Client: A methionine on a helix of PhoB, the phosphate regulon transcriptional regulatory protein, sits among the hydrophobic side chains of my 82-residue minibinder.

The target is: MNTILIVEDEFTIQEMLTTYLESHGYRIISAYDGLDAEARIENESIDLVLLDWMLPKKSGLTLLKELKSHPTHKQIPVIMVSAKAEVDDRVEGLDVGADDYLTKPFVLKELLSRVKALLRRVEEYQEVDTDREILTFGALVIDLAAHRVLYHEEELEMGRMEFKLLAFLAQNPDRVYSRSQLLDHVWGDDNYVDERTVDVAIGRLRKALDKSGAGKLIQTVRGAGYRFSEEG

The starting binder is: MSKKRREIYEDPFGILFEIFASLDNAKRMMRRIIRKLENGDDGLTEDDEELIKELEEMIEIIKEIEKALEDPKDVLIKLVRQ

Structure prediction before any mutation:
Amino acid sequence: MNTILIVEDEFTIQEMLTTYLESHGYRIISAYDGLDAEARIENESIDLVLLDWMLPKKSGLTLLKELKSHPTHKQIPVIMVSAKAEVDDRVEGLDVGADDYLTKPFVLKELLSRVKALLRRVEEYQEVDTDREILTFGALVIDLAAHRVLYHEEELEMGRMEFKLLAFLAQNPDRVYSRSQLLDHVWGDDNYVDERTVDVAIGRLRKALDKSGAGKLIQTVRGAGYRFSEEG
Amino acid sequence: MSKKRREIYEDPFGILFEIFASLDNAKRMMRRIIRKLENGDDGLTEDDEELIKELEEMIEIIKEIEKALEDPKDVLIKLVRQ
């Protein structure tokens, strides 16, 4: 799941952008000024930034320059958002290294398309040399790229969260993960989610796998957590 | 709420977003005019001060329109989040 930082000082626009992008499967971090945005970039794992040009405290252009000159953060794609009256700033923003530019008002579906394109480009660059998109454990085949699971060549249906949980465990076979560790790796850093949510997701995952007899692959280690193992 | 029913509300949600974004754009354009007048080399004339006052009043009217649109926005946010 990709995390988008939205830097926008107008509360209503921030709220509506957050609502829209969350409904399409993104995690959103909100910043209402340039200093807060800087702190979020330093302390959070962010996959894309939507950056308003005109911000209180630290301007969007200044933040863009700092981000693109940073040795690790320069890889984060940035979409600059500006009012129509800021056209000259658009040319300067692209010269500094913005990955795309949108002028208010813009169509939300176009924003979504640009976000998807930039995030897909980054993923393709980072995964150039891996043939580890398919995991095979006997009759179980997990296609990470296609988000598909097959057992004895028959596709198993499961929820998105159950797939993420299976994928994480299967990438680390025979290793025990506590409920807290699974929350962090699969649900993210947010501690608002109860650890019981992990137990529910494990139960649903087992149920999906049990339809084909593969439920034994997900093991409970009493007092320690959960493990994926072929030794079921 | 089914995924198909949530999709029905995305069209009016998108239209309302464009309205808020257009109002924000209008406020920013007026603020840019104000900044140009305030940063002029010749100082502010009485006509400049009156224009600035009128633009500030227009920005306040836009804020009142935004406030009036909050109820339909809140409804659409809830419907999209379902």
């Amino acid at each position: 799941m990709n995390t988008i930082l939205i830097v926008e000082d107008e509360f209503t626009i921030q709220e509506m952008l957050t609502t829209y992008l969350e409904s399409h499967g993104y995690r959103i971090i909100s910043a209402y000024d340039g200093l807060d945005a800087e702190a979020r970039i330093e302390n959070e794992s962010i996959d894309l930034v939507l950056l308003d040009w005109m911000l209180p405290k630290k301007s969007g252009l200044t933040l863009l320059k700092e981000l693109k000159s940073h040795p690790t953060h320069k890889q984060i794609p940035v979409i600059m958002v500006s009012a129509k009256a800021e056209v000259d700033d658009r040319v300067e923003g692209l010269d500094v290294g913005a990955d795309d530019y949108l002028t208010k008002p813009f169509v939300l579906k176009e924003l979504l398309s640009r976000v998807k394109a930039l995030l897909r480009r980054v993923e393709e660059y980072q995964e150039v040399d891996t043939d580890r998109e398919i995991l095979t454990f006997g009759a179980l085949v997990i296609d990470l790229a296609a988000h598909r699971v097959l057992y004895h060549e028959e596709e198993l249906e499961m929820g998105r969260m159950e797939f993420k949980l299976l994928a994480f465990l299967a990438q680390n076979p025979d290793r025990v993960y506590s409920r807290s560790q699974l929350l962090d790796h699969v649900w993210g850093d947010d501690n608002y989610v109860d650890e019981r949510t992990v137990d529910v997701a494990i139960g649903r995952l087992r149920k999906a796998l049990d339809k084909s007899g593969a439920g034994k692959l997900i093991q409970t280690v009493r007092g320690a957590g959960y493990r994926f193992s072929e030794e079921g | 709420m089914s995924k198909k029913r949530r999709e029905i509300y995305e069209d009016p949600f998108g239209i309302l977003f464009e309205i808020f974004a257009s109002l924000d754009n209008a406020k920013r354009m007026m603020r840019r005019i104000i900044r140009k007048l305030e940063n002029g080399d010749d100082g502010l004339t009485e006509d400049d001060e009156e224009l600035i006052k009128e633009l500030e009043e227009m920005i306040e009217i836009i804020k009142e329109i935004e406030k009036a649109l909050e109820d339909p926005k809140d409804v659409l946010i809830k419907l999209v989040r379902q």

Consultant: That is target M16, which meets F13, L16, F17 and F20 of binder helix 2 and K73 of helix 3. All structures and outcomes here are computed, not measured. Each candidate mutates the reference, the best binder so far, and is compared with it.

Client: How do E10D and L16Q rate as a modification?

Consultant: Very harmful to predicted binding. Binder position 10, in helix 1, hardly reaches the target either way. The glutamine still meets target M16, but binder K73 leaves that methionine and binder D11 loses its salt bridge to target K109. A polar amide may suit this greasy spot poorly, though neither mutation is isolated.

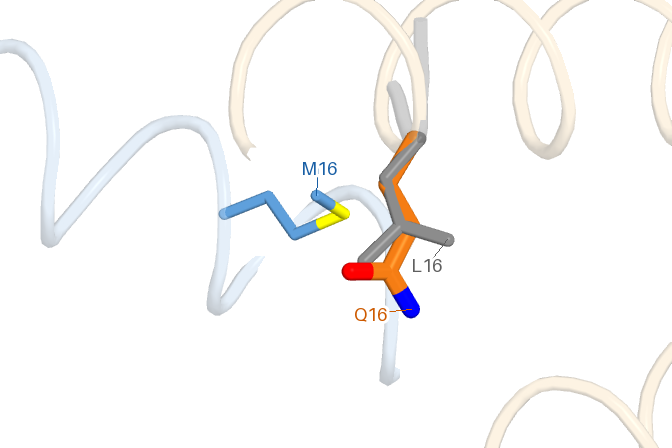
L16Q beside target M16, with the old side chain gray, the new one orange and target residues blue. The close-ups each come from a single predicted structure, whose polar contacts are dashed; the text goes by what most predictions agree on, which may be fewer bonds.

Client: Does D24S with M29S improve binding?

Consultant: Yes, a predicted improvement, and both carry forward. In helix 2, D24 pairs with target K104 but lies near the acidic E8 and E10. Serine gives up that salt bridge and hydrogen-bonds to target E10, plausibly relieving repulsion. M29S removes only a faint contact with target A85.

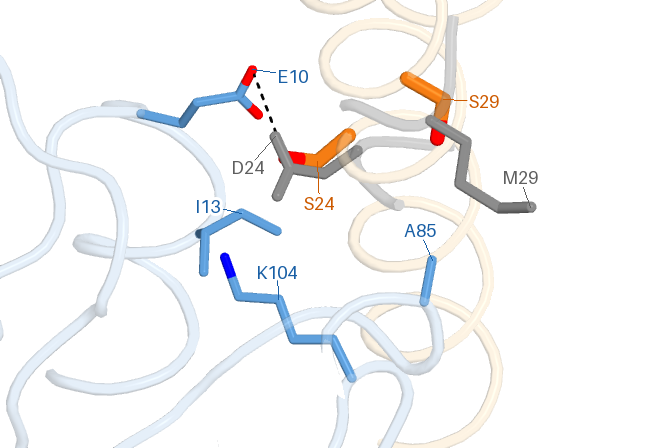
D24S and M29S with target E10, I13, A85 and K104.

Client: Would A21S, S22A, N25G and I77V bind weaker or stronger?

Consultant: Stronger, by prediction, so this becomes the reference. Binder S21 adds a hydrogen bond to the backbone of target F106, and binder A22 settles against target P105. N25G gives up a bond to the target's K104 backbone, while binder S24 gains one to K104. I77V loosens contact with target E15 and T19. Small residues may seat helix 2 better against this loop, but the credit belongs to the set.

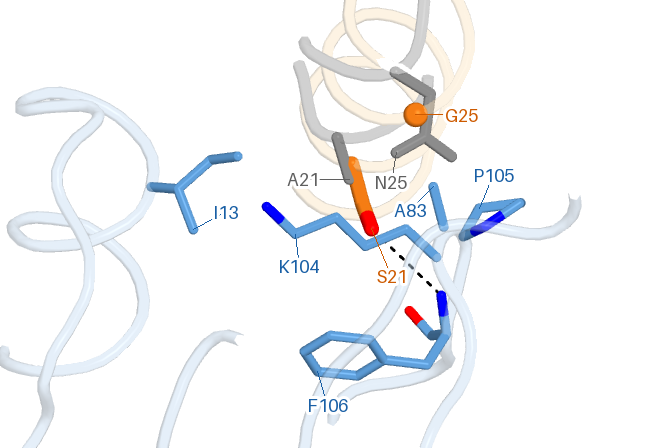
A21S and N25G with target A83, K104, P105 and F106.

Client: How would you rate D11L with A22V?

Consultant: Harmful, the predictions say. Binder loop position 11 has no lasting contact either way, and valine keeps alanine's contact with target P105. Binder S24 loses its bond to target K104, so the extra bulk may disturb the helix's fit.

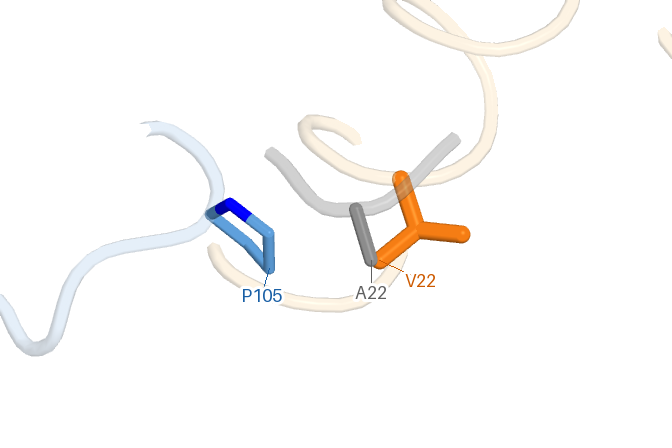
A22V beside target P105.

Client: Are G14N, R28Y, R32T and V77L an improvement?

Consultant: No, a computed regression. Replacing the helix 2 arginines removes salt bridges to target D52, E86 and D89. Tyrosine lies against target M54, A83 and K84, leucine reaches target E15 and T19, and asparagine stays peripheral. The new packing apparently fails to offset the combined cost.

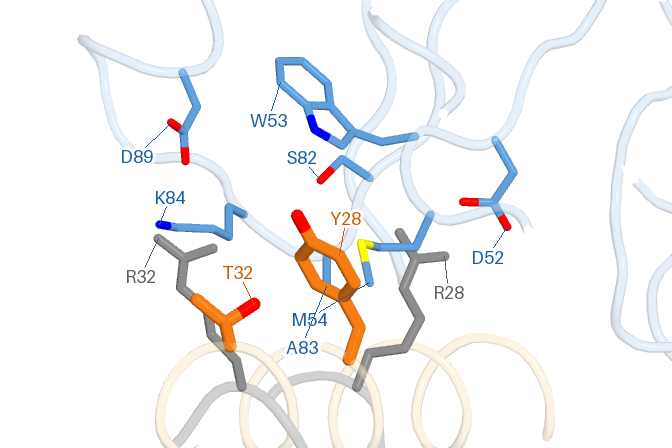
R28Y and R32T with target D52, M54, A83, K84 and D89.

Client: Weaker or stronger with L16V, E18T, R28W and R81M?

Consultant: Probably neither; predicted binding is roughly equal, and the reference stays. Valine keeps contact with target M16, threonine eases off V107, and methionine loses the hydrogen bond to T19. Tryptophan trades salt bridges for contact with target M54, A83 and E86, suggesting that binder position 28 can manage without a charge.

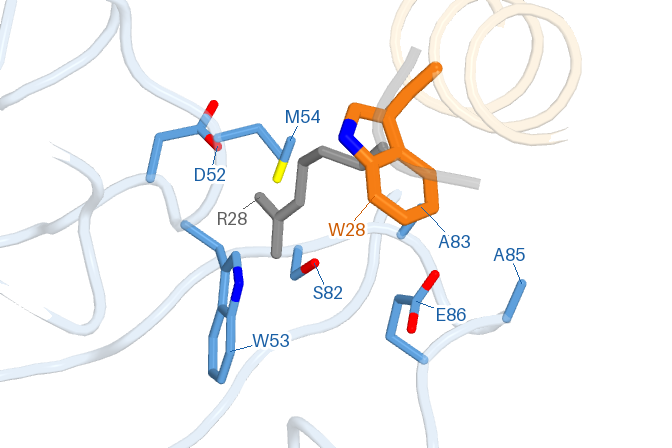
R28W with target D52, M54, A83 and E86.

Client: What is your rating of F13S with L16V?

Consultant: Very harmful, as modelled. Binder F13 spreads across target M16, T19, Y20 and L108, whereas serine only grazes M16 and L108. Since the previous candidate tolerates L16V, losing the ring's hydrophobic cover is the likelier cause.

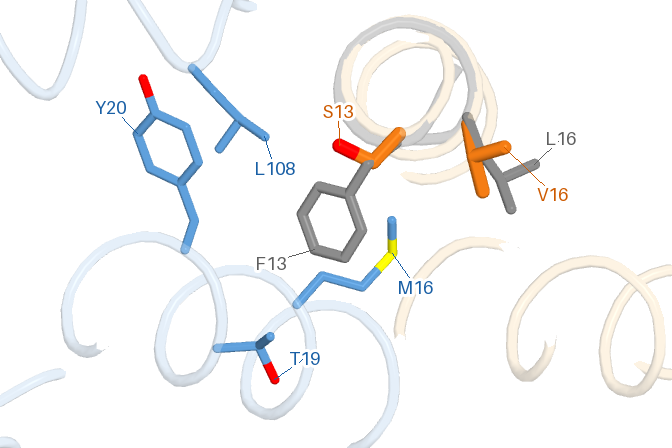
F13S and L16V with target M16, T19, Y20 and L108.

Client: Does F17L with E18F improve on the reference?

Consultant: No, a large predicted regression. Binder F17 occupies a hydrophobic pocket of target I13, M16, L17, F106 and L108, and leucine no longer reaches F106. E18F swaps target V107 for P105. An underfilled pocket is plausible, though either mutation could contribute.

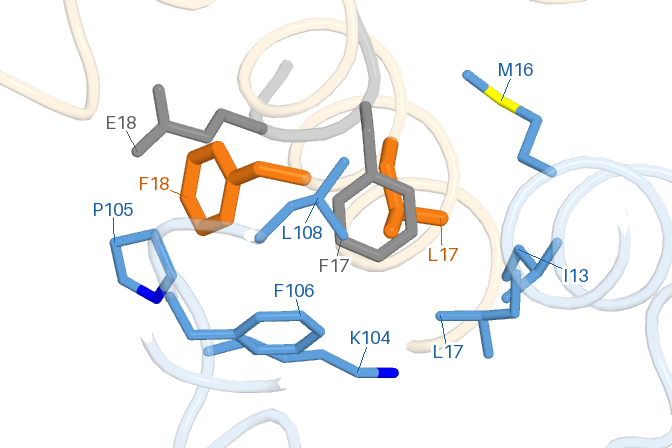
F17L and E18F with target I13, M16, L17, P105, F106 and L108.

Client: Would E18M, F20Y, A22L and K73Y bind weaker or stronger?

Consultant: Weaker is the expectation. The tyrosines keep their predecessors' neighbors, but K73Y turns a salt bridge with target E15 into a hydrogen bond. Methionine and leucine both lean on target P105, binder S21 leaves it, and the binder shifts, perhaps from crowding.

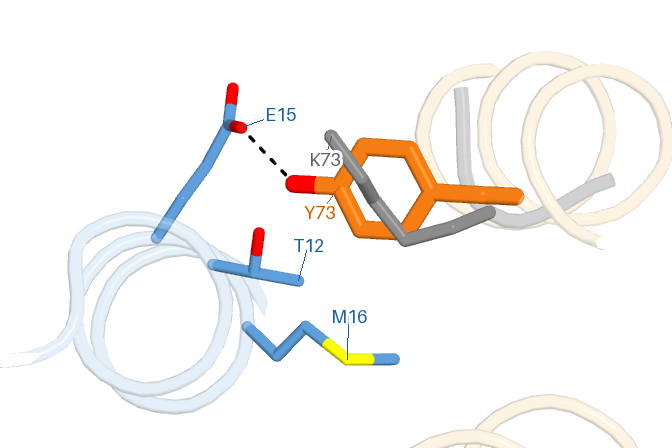
K73Y with target T12, E15 and M16.

Client: How do D11F and R32M rate?

Consultant: Very harmful, by prediction. Phenylalanine finds no stable partner, while methionine rests against target A85 and E86 without arginine's bridge to D89. Binder R28 changes acidic partners, and binder K73 loses its bridge to target E15. The local contacts don't readily explain so large a drop.

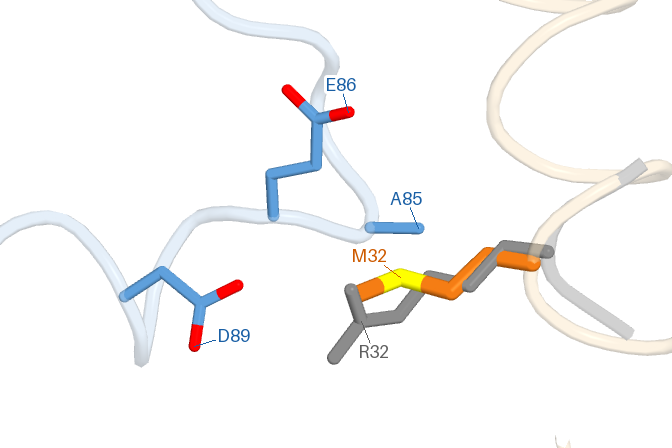
R32M with target A85, E86 and D89.

Client: Is G25Y with V77M an improvement?

Consultant: No, modelled binding is far worse. Tyrosine meets target A83, and methionine makes no lasting contact. The binder moves, separating its L16 from target M16, its A22 from P105 and its S24 from K104. There may be too little room for a ring at position 25.

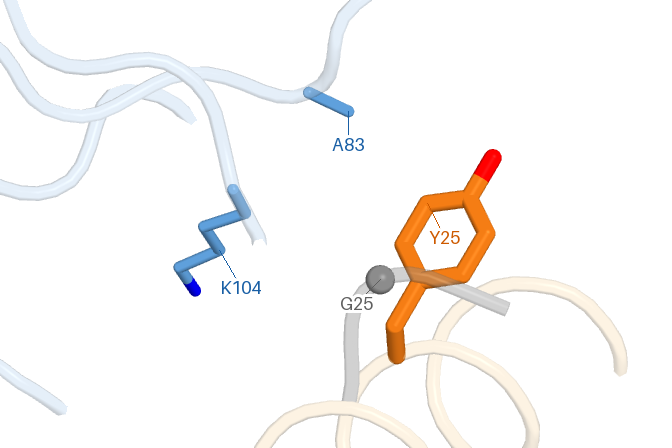
G25Y with target A83 and K104.

Client: Weaker or stronger with R28K, S29N, R32Y and A68E?

Consultant: Roughly equal in the predictions, so none is kept. Lysine preserves the bridge to target D52 and adds D9, as suits a cation among acids. Asparagine bonds to the target backbone at K84 and A85, tyrosine lies on A85 and E86 without the D89 bridge, and glutamate stays off the interface. The exchanges seem to cancel.

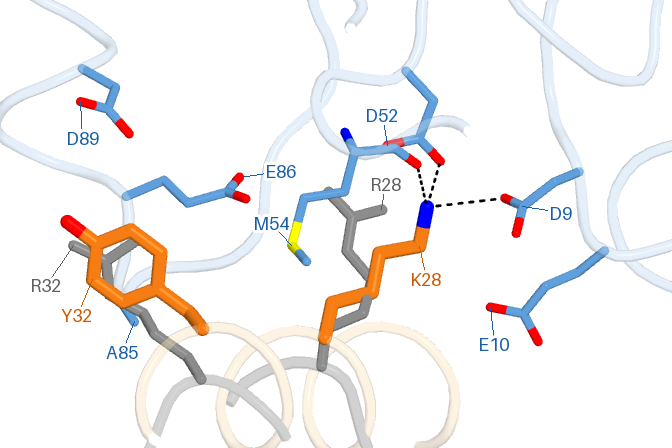
R28K and R32Y with target D9, D52, M54, A85, E86 and D89.

Client: How would you rate F17I with S21V?

Consultant: Very harmful to computed binding. Isoleucine loses target I13 and F106. Valine reaches target I13 and K104 but lacks serine's hydroxyl, and the bond to the F106 backbone disappears. Both pocket filling and polar anchoring probably suffer.

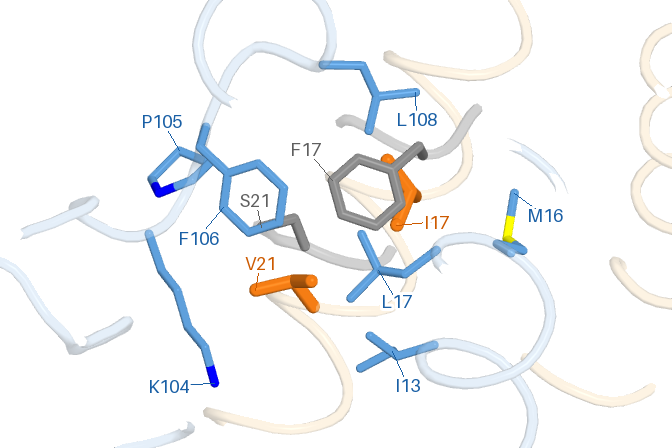
F17I and S21V with target I13, M16, K104, P105 and F106.

Client: Does F13M with F17W improve binding?

Consultant: No, a predicted regression. Tryptophan keeps the pocket contacts and adds a hydrogen bond to the target's F106 backbone, but methionine loses target Y20 and L108. That loss may be responsible, though tryptophan's own effect is unresolved.

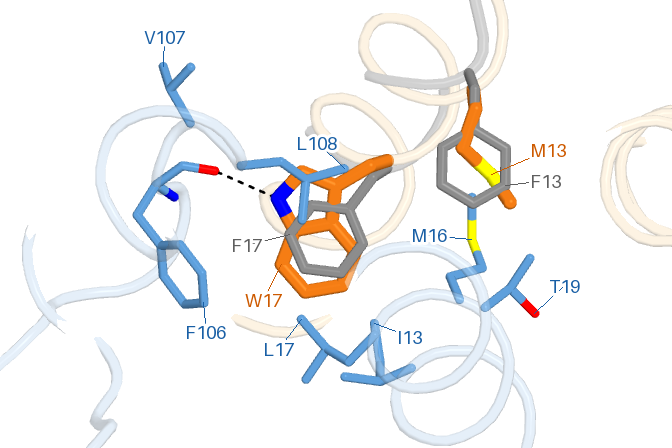
F17W and F13M with target I13, M16, L17, T19, F106 and L108.

Client: Would F17M with S24L bind weaker or stronger?

Consultant: Much weaker, as modelled. The flexible methionine misses target I13. Leucine touches I13 but replaces serine's hydrogen bonds to target E10 and K104 with nonpolar bulk, probably a poor match for charged neighbors. Binder K27 also loses its bridge to target E10.

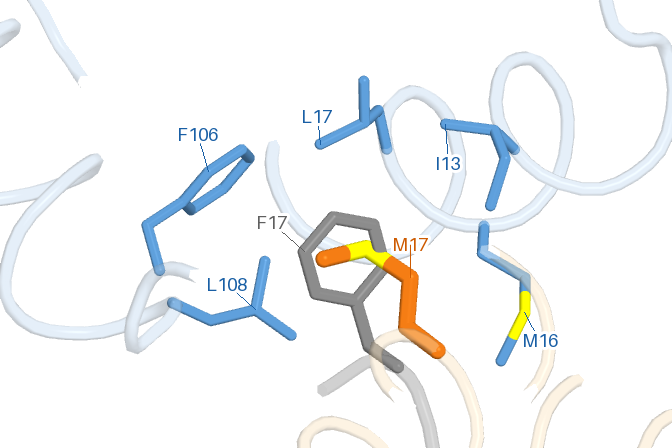
F17M with target I13, M16, L17, F106 and L108.

Client: How do A22L and K73G rate?

Consultant: Very harmful, the predictions say. Leucine still meets target P105, but glycine gives up lysine's packing along target T12, E15 and M16 and its bridge to E15. Helix 3 probably loses an anchor, though bulk at binder position 22 may share the blame.

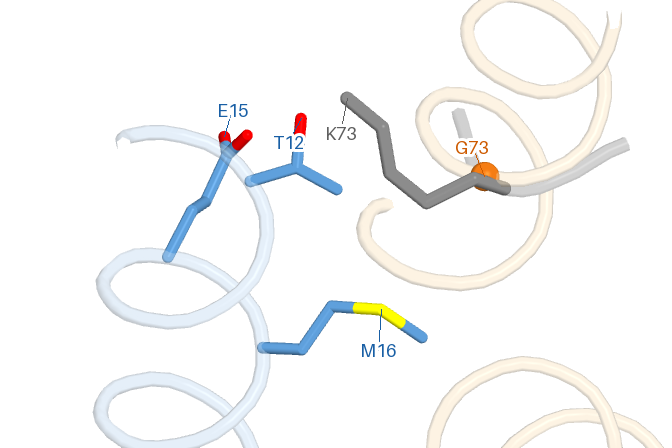
K73G with target T12, E15 and M16.

Client: Is E18R with R32G an improvement?

Consultant: No; predicted binding is neither better nor worse, and the reference stays. Binder position 18 touches target V107 with either charge. Glycine drops the contacts with target A85 and D89, suggesting that binder R32 is dispensable and that its loss alone doesn't explain the earlier setbacks.

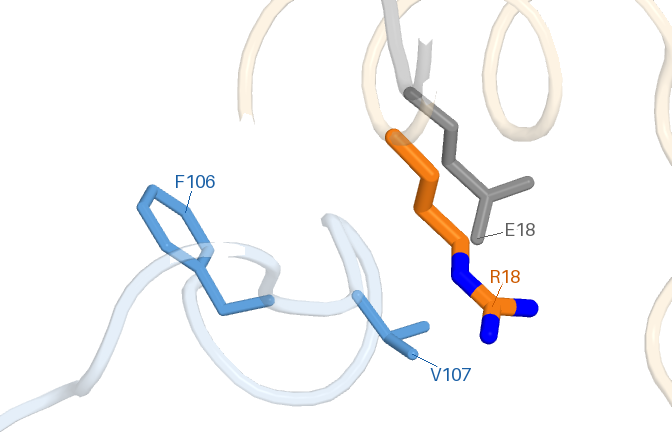
E18R with target F106 and V107.

Client: Weaker or stronger with F13Y and L16P?

Consultant: Much weaker, by prediction. The binder cannot be placed reliably, so the fate of its contacts with target M16, T19, Y20 and L108 is unknown. Proline may disrupt helix 2, but tyrosine's effect cannot be separated out.

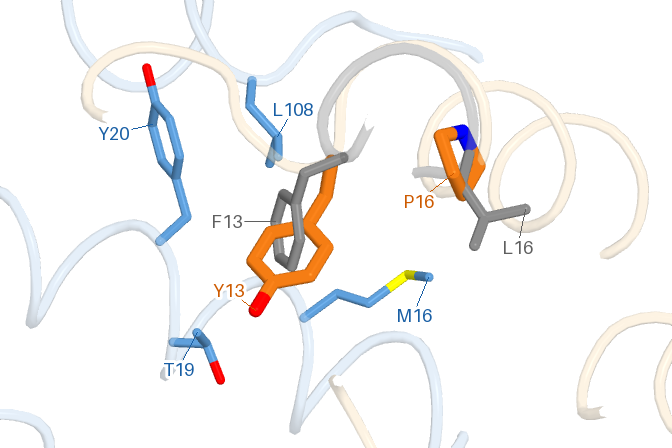
F13Y and L16P with target M16, T19, Y20 and L108.

Client: Which design is best overall?

Consultant: The one carrying A21S, S22A, D24S, N25G, M29S and I77V. It is predicted to bind better than the start, with a confidently modelled interface.

Its sequence is: MSKKRREIYEDPFGILFEIFSALSGAKRSMRRIIRKLENGDDGLTEDDEELIKELEEMIEIIKEIEKALEDPKDVLVKLVRQ

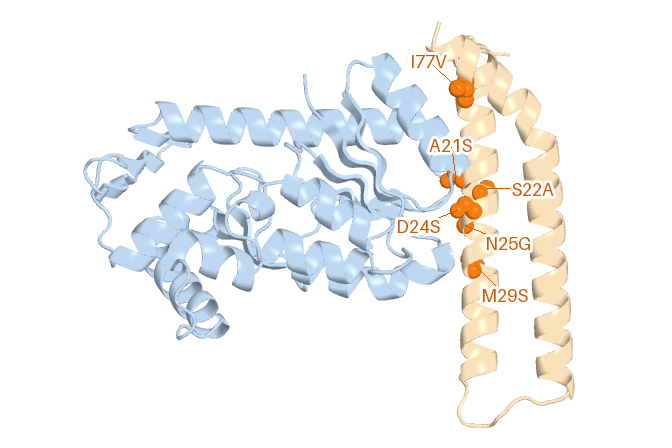
The final complex, with the target pale blue, the binder pale orange and side chains that differ from the start as orange spheres.

Client: What does this target want from a binder?

Consultant: The predictions favor a hydrophobic center: binder F17 in the pocket between target I13 and F106, binder F13 across target Y20 and L108, and binder L16 and F20 against target M16. Beside it they favor small binder residues, with S21 and S24 supplying hydrogen bonds and A22 and G25 leaving room for the target's loops. On helix 3 they favor K73, paired with target E15. Binder positions 18, 28 and 32 look more permissive.

Although the mutations always come in groups, the predictions argue against replacing the rings at binder positions 13 and 17 with smaller side chains, adding bulk at 21, 22, 24 or 25, or stripping the lysine from 73. They also disfavor an acid at 24, facing the target's own acids, and glutamine or proline at 16.